The target is a HicB-like antitoxin domain-containing protein from Lactobacillaceae: MEKNEVAYPAVIKQDKGQTVIHFPDLPDADVTDADEQRARLRAKIGLAIIIIDLESHYEPVPKPSSLQSVQNRLGKGAQVEMIETDLSQY

The starting binder was an antibody Fv: VH: QVQLVQSGAEVKKPGSSVKVSCKASGGRLHLFIVSWVRQAPGQGLEYLGWIMHLLGSLKYNEKFKGRVTITADKSTSTAYMELSSLRSEDTAVYYCARYIYIFSHGLTKNAYWGQGTMVTVSS VL: DVVMTQSPLSLPVTLGQPASISCRSSQSVDESDPDNGLYWFQQRPGQSPRRLIYKISNRDSGVPDRFSGSGSGTDFTLKISRVEAEDVGVYYCMQVYNGDWTFGQGTKLEIK

The site centred on a helical stretch of the target, where hydrophobic Ile45, Ile49, Ile50 and Ile52 lay alongside Arg42, Asp53 and His57. Asp28, Asp30, Val31 and Tyr90 extended the surface. The starting contacts came from VH, with VL playing no direct part. Residues are numbered sequentially along each chain. All structures and binding effects here were predicted by computer, not measured in a laboratory.

## Candidate 1: VH Arg28

Changing VH arginine 28 to histidine brought no real departure from the starting design in predicted affinity. This CDR-H1 residue still touched target Ile52 and hydrogen-bonded to the backbone of Tyr90, but lost its bond to the Leu87 backbone, apparently at little cost. The starting design remained the template, the best design so far.

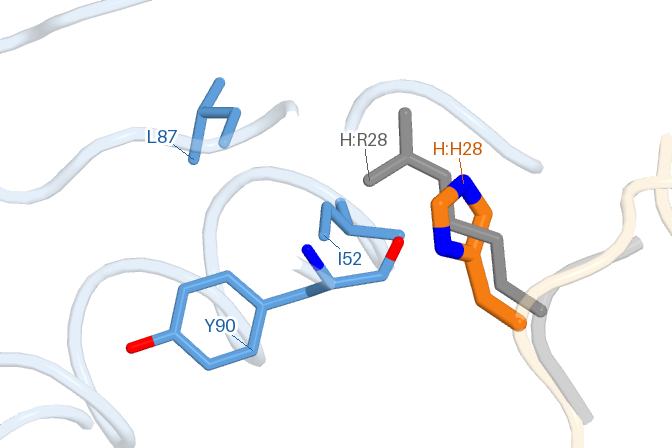
VH arginine 28 to histidine, with the old side chain in gray, the new in orange, and target Ile52, Leu87 and Tyr90 in blue. The close-ups each come from a single predicted structure, whose polar contacts are dashed; the discussion ignores those that don't recur across predictions.

## Candidate 2: VH Phe103

With VH phenylalanine 103 changed to isoleucine, predicted binding was worse. The CDR-H3 ring had nestled against target Val31, Arg42, Ile45 and Gly46, whereas isoleucine only grazed Arg42. VH Leu31 and Leu54 lost contacts too. Hydrophobicity alone seemed insufficient without the ring's reach.

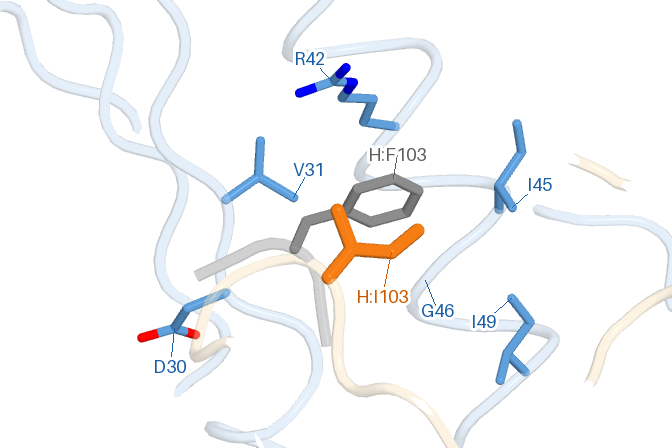
VH phenylalanine 103 to isoleucine, with target Val31, Arg42, Ile45 and Gly46.

## Candidate 3: VH Phe103

Given VH phenylalanine 103 to lysine, binding was expected to be greatly diminished. The complex could not be modelled reliably, so contacts offered no explanation. Plausibly, a positive charge was unwelcome on a largely nonpolar patch beside target Arg42.

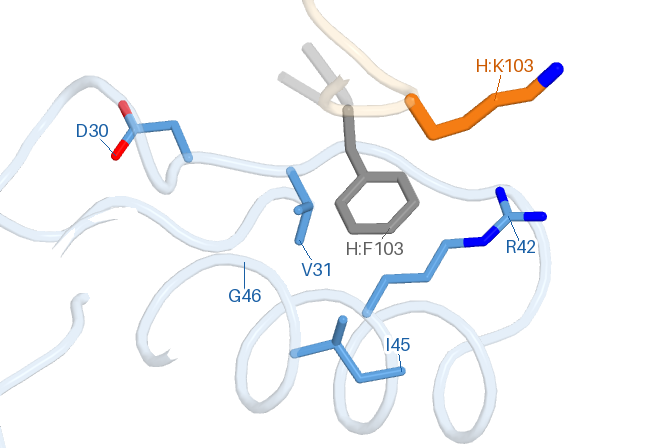
VH phenylalanine 103 to lysine, with target Val31, Arg42 and Ile45.

## Candidate 4: VH Phe32

In the VH phenylalanine 32 to tyrosine variant, predicted recognition was far better. The CDR-H1 ring stayed against target Asp53 and gained a hydrogen bond to it. Pairing a hydroxyl with that carboxylate apparently outweighed losing the ring's contact with target Ile49 and the bond from VH Arg28 to target Leu87. This became the template.

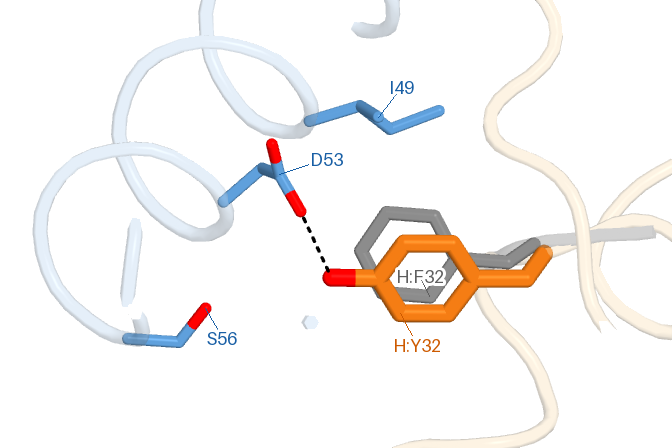
VH phenylalanine 32 to tyrosine, with target Ile49, Asp53 and Ser56.

## Candidate 5: VH Asn110

Changing VH asparagine 110 to glycine left predicted affinity about level, and the template stood. This CDR-H3 position let go of target His57, and VH Ile100 left target Ile49. A new bond between the backbones of VH Ser104 and target Asp30 may have compensated.

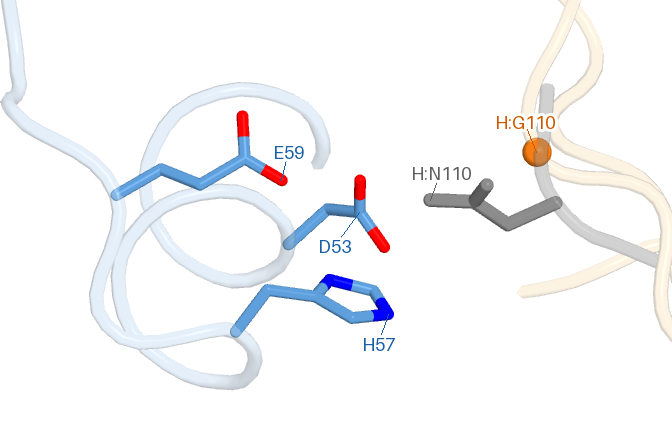
VH asparagine 110 to glycine, with target Asp53, His57 and Glu59.

## Candidate 6: VH Ile100

With VH isoleucine 100 changed to phenylalanine, modelled binding was better. The larger CDR-H3 side chain kept target Ile49 and Asp53 and also reached Ile50, probably burying more nonpolar surface. VH Ser104 shifted its hydrogen bond from the backbone of target Asp30 to that of Asp28. VH Arg98 lost its salt bridge to target Asp53, and VH Phe103 left target Gly46. The substitution was carried forward.

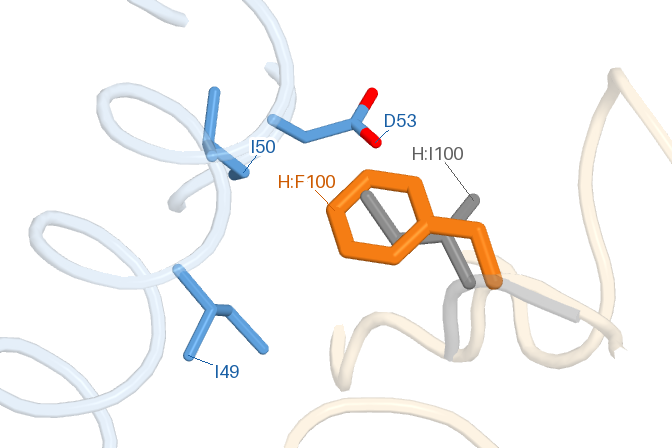
VH isoleucine 100 to phenylalanine, with target Ile49, Ile50 and Asp53.

## Candidate 7: VH Leu54, Ser104 and Asn110

Given VH leucine 54 to phenylalanine, serine 104 to tyrosine and asparagine 110 to threonine, expected binding fell sharply. In CDR-H2, Phe54 added contact with target Ile45. VH Tyr104 spread across target Asp30, Val31 and Thr32 but lost the Asp28 backbone bond, and VH Thr110 held no lasting contact. These changes did not clearly explain so large a drop.

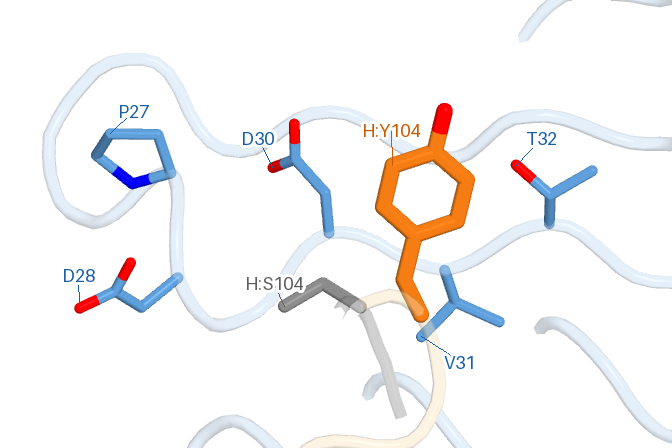
VH serine 104 to tyrosine, with target Asp28, Asp30, Val31 and Thr32.

## Candidate 8: VH Leu31, Leu54 and Lys109

In the variant combining VH leucine 31 to isoleucine, leucine 54 to valine and lysine 109 to arginine, predicted recognition improved. In CDR-H1, Ile31 kept target Ile52 and Tyr90 and added Ile49, while VH Val54 stayed against Tyr90. In CDR-H3, Lys109 had only brushed target Glu59, but arginine formed salt bridges with Asp28 and Asp53. Its broad charged tip suits such bridging, though no substitution was tested alone. All three entered the template.

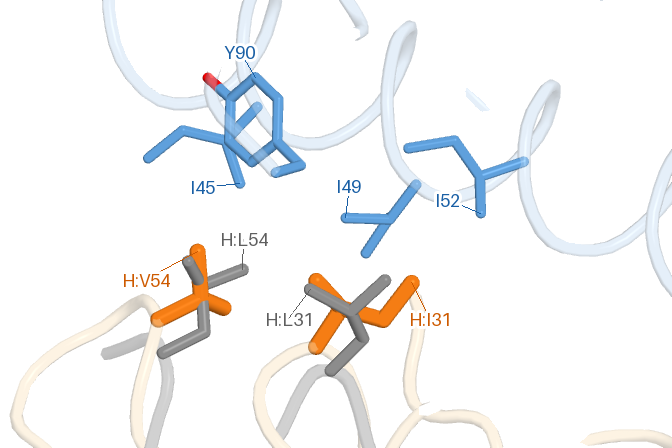
VH leucine 31 to isoleucine and leucine 54 to valine, with target Ile49, Ile52 and Tyr90.

## Candidate 9: VH Tyr32, Ser104 and Tyr112

Changing VH tyrosine 32 to asparagine, serine 104 to arginine and tyrosine 112 to asparagine brought a steep decline in predicted affinity. The tyrosines had hydrogen-bonded to target Asp53 and His57, respectively, and neither shorter replacement kept a stable contact. VH Arg104 gained a salt bridge to target Asp30, apparently too little compensation.

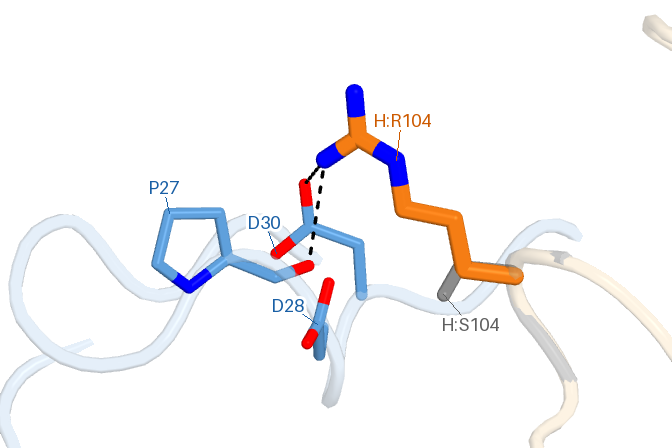
VH serine 104 to arginine, with target Pro27, Asp28 and Asp30.

## Candidate 10: VH Phe100

With VH phenylalanine 100 changed to aspartate, computed binding was far worse. A ring covering target Ile49 and Ile50 gave way to a negative charge beside Asp53, and VH Tyr32 lost its hold on that residue. Repulsion and lost packing probably both contributed.

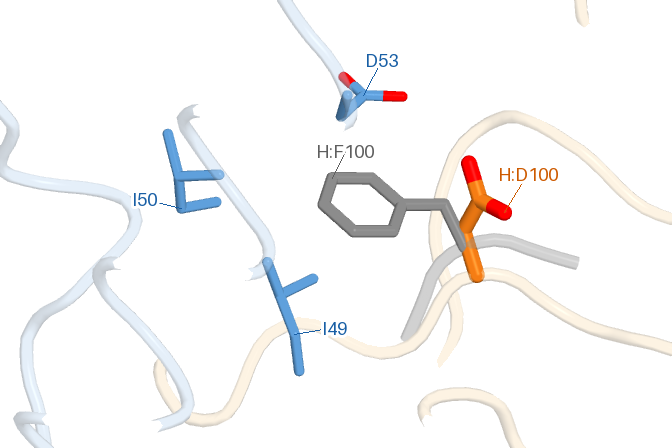
VH phenylalanine 100 to aspartate, with target Ile49, Ile50 and Asp53.

## Candidate 11: VH Tyr32

Given VH tyrosine 32 to arginine, binding was expected to be much weaker. Despite its positive charge, arginine did not pair with target Asp53 and merely skimmed Ile49 and Ile52. VH Phe100 also came away from target Ile49 and Ile50. Geometry seemed to matter more here than opposite charge.

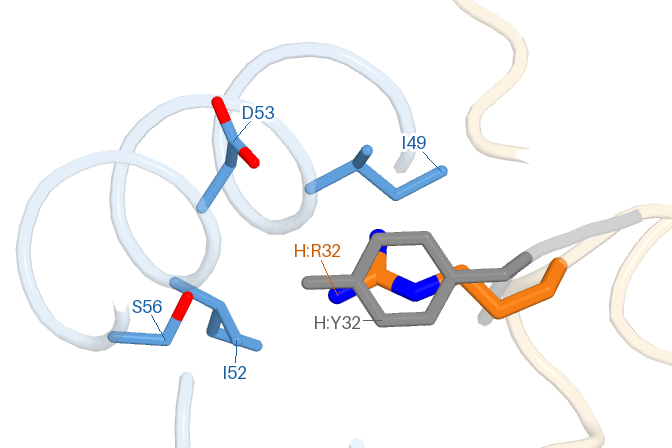
VH tyrosine 32 to arginine, with target Ile49, Ile52 and Asp53.

## Candidate 12: VH Phe100, Asn110 and Tyr112

In the variant with VH phenylalanine 100 to tyrosine, asparagine 110 to histidine and tyrosine 112 to aspartate, predicted recognition was poorer. VH His110 gained a hydrogen bond to target Asp53, but VH Tyr100 missed target Ile50 and VH Asp112 lost the bond to target His57. Either loss could have contributed.

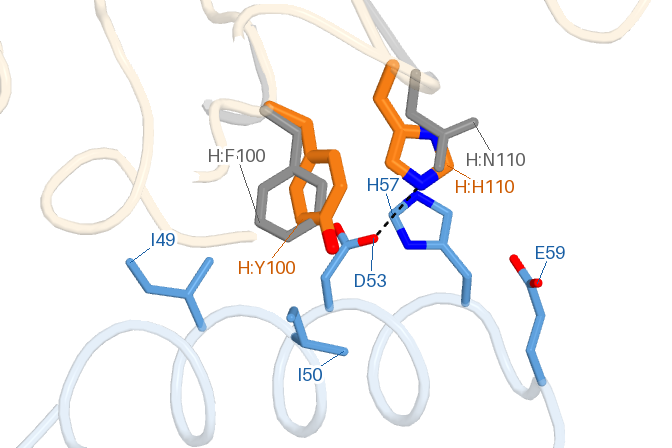
VH phenylalanine 100 to tyrosine and asparagine 110 to histidine, with target Ile50, Asp53 and His57.

## Candidate 13: VH Phe103

Changing VH phenylalanine 103 to glutamate lowered predicted affinity. Glutamate formed a salt bridge with target Arg42 but gave up the ring's contacts with Val31 and Gly46. The charge pair apparently could not replace a broad nonpolar face.

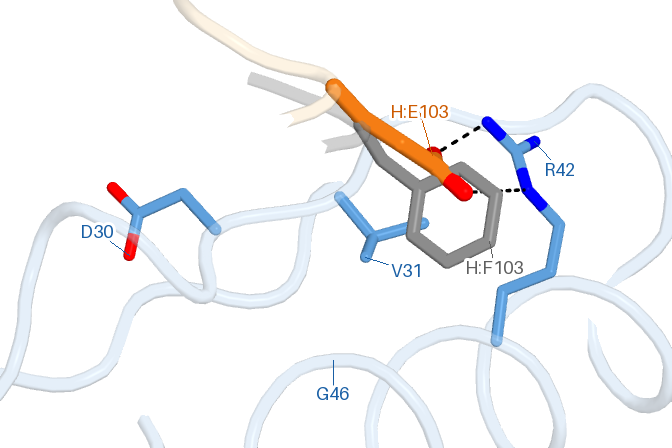
VH phenylalanine 103 to glutamate, with target Val31, Arg42 and Gly46.

## Candidate 14: VH Tyr32

With VH tyrosine 32 to asparagine on its own, modelled binding was far worse. The hydrogen bond and packing against target Asp53 vanished while other contacts held, pointing directly to the tyrosine's importance. This substitution alone could have accounted for candidate 9's decline.

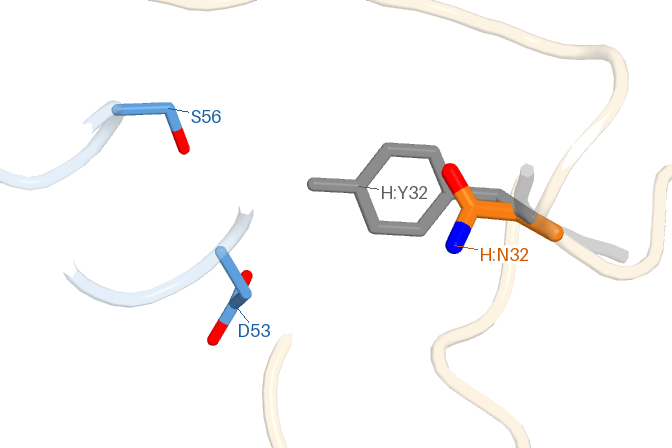
VH tyrosine 32 to asparagine, with target Asp53 and Ser56.

## Candidate 15: VH Tyr101, Arg109 and Asn110

Given VH tyrosine 101 to phenylalanine, arginine 109 to proline and asparagine 110 to isoleucine, expected binding was greatly reduced. Either ring at VH 101 only grazed target Ile49. Proline removed the salt bridges to target Asp28 and Asp53 and may have constrained CDR-H3, while VH positions 110 and 112 both lost target His57.

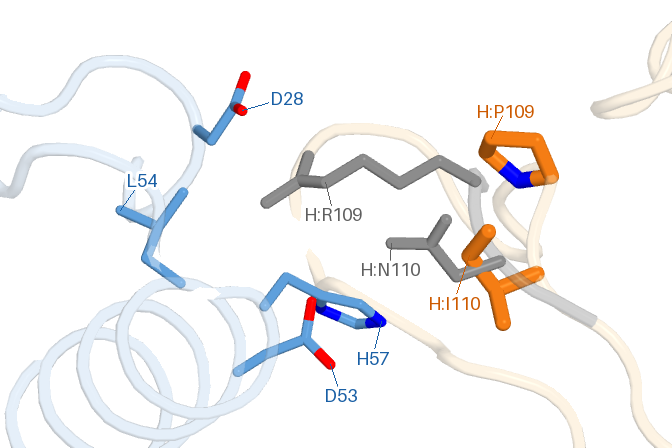
VH arginine 109 to proline and asparagine 110 to isoleucine, with target Asp28, Asp53 and His57.

## Candidate 16: VH Ile102

In the VH isoleucine 102 to tyrosine variant, predicted recognition was poorer than in the template. Both side chains at this CDR-H3 position rested against target Asp28 and Ile50. However, Asp28 traded its salt bridge with VH Arg109 for a hydrogen bond with VH His105, suggesting that the bulkier ring disturbed its neighbours.

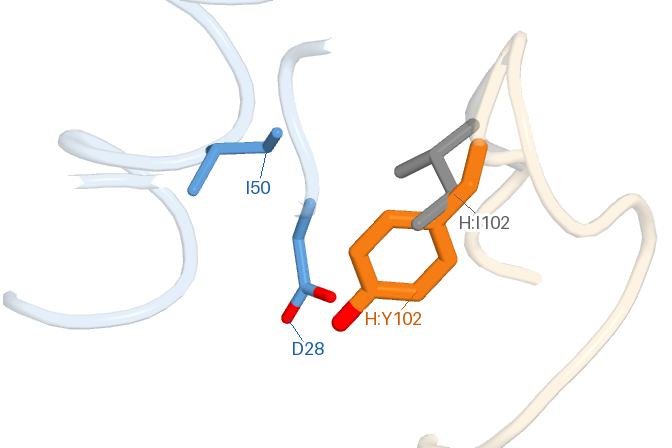
VH isoleucine 102 to tyrosine, with target Asp28 and Ile50.

## Candidate 17: VH Leu55, Phe100 and Ser104

Changing VH leucine 55 to phenylalanine, phenylalanine 100 to tyrosine and serine 104 to arginine produced a large fall in predicted affinity. In CDR-H2, Phe55 added target Ile49 to its Ile45 contact, and VH Arg104 paired with target Asp30. But VH Tyr100 missed target Ile50, and VH Arg109 lost target Asp28. The fall could not be assigned to one substitution.

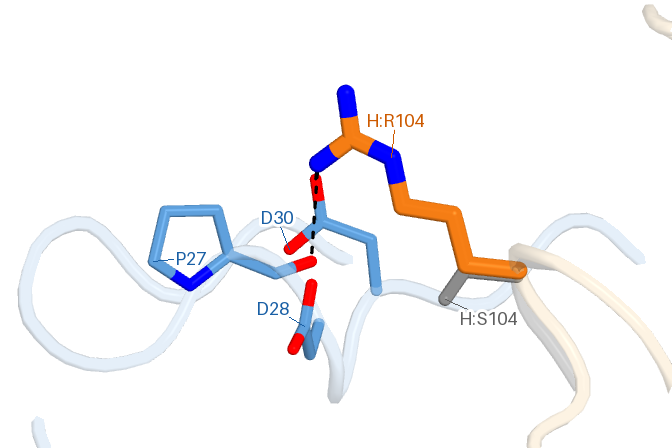
VH serine 104 to arginine, with target Pro27, Asp28 and Asp30.

## What the target wants

The best design overall was candidate 8, carrying VH Ile31, Tyr32, Val54, Phe100 and Arg109: VH: QVQLVQSGAEVKKPGSSVKVSCKASGGRLHIYIVSWVRQAPGQGLEYLGWIMHVLGSLKYNEKFKGRVTITADKSTSTAYMELSSLRSEDTAVYYCARYFYIFSHGLTRNAYWGQGTMVTVSS VL: DVVMTQSPLSLPVTLGQPASISCRSSQSVDESDPDNGLYWFQQRPGQSPRRLIYKISNRDSGVPDRFSGSGSGTDFTLKISRVEAEDVGVYYCMQVYNGDWTFGQGTKLEIK

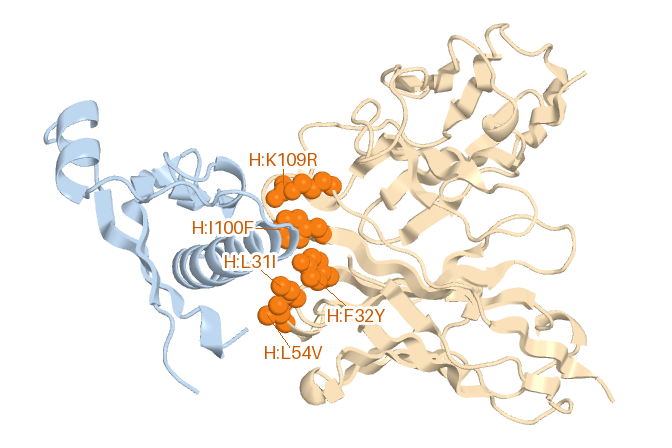
The final complex, with the target in pale blue, the binder in pale orange and side chains that differ from the start as orange spheres.

This design was predicted to bind far better than the start, with a confidently modelled interface. The predictions favored surrounding target Asp53 with well-placed partners: a tyrosine at VH 32 to hydrogen-bond to it, and a phenylalanine at VH 100 that also covered target Ile49 and Ile50. An arginine at VH 109 bridging target Asp53 and Asp28 fitted this picture, although that position was only ever changed alongside others.

Elsewhere, the predictions favored phenylalanine at VH 103 against target Val31, Arg42 and Gly46, and isoleucine over tyrosine at VH 102. Aliphatic residues at VH 31 and 54 met target Tyr90, while VH Ser104 and Tyr112 supplied hydrogen bonds, though their individual worth was not isolated. VH 28 and 110 each tolerated a substitution in earlier templates.

The modelled results argued against a short or charged side chain at VH 32, an acid at VH 100, and smaller or charged replacements at VH 103. On this surface, a new salt bridge did not appear to make up for losing a well-seated aromatic ring.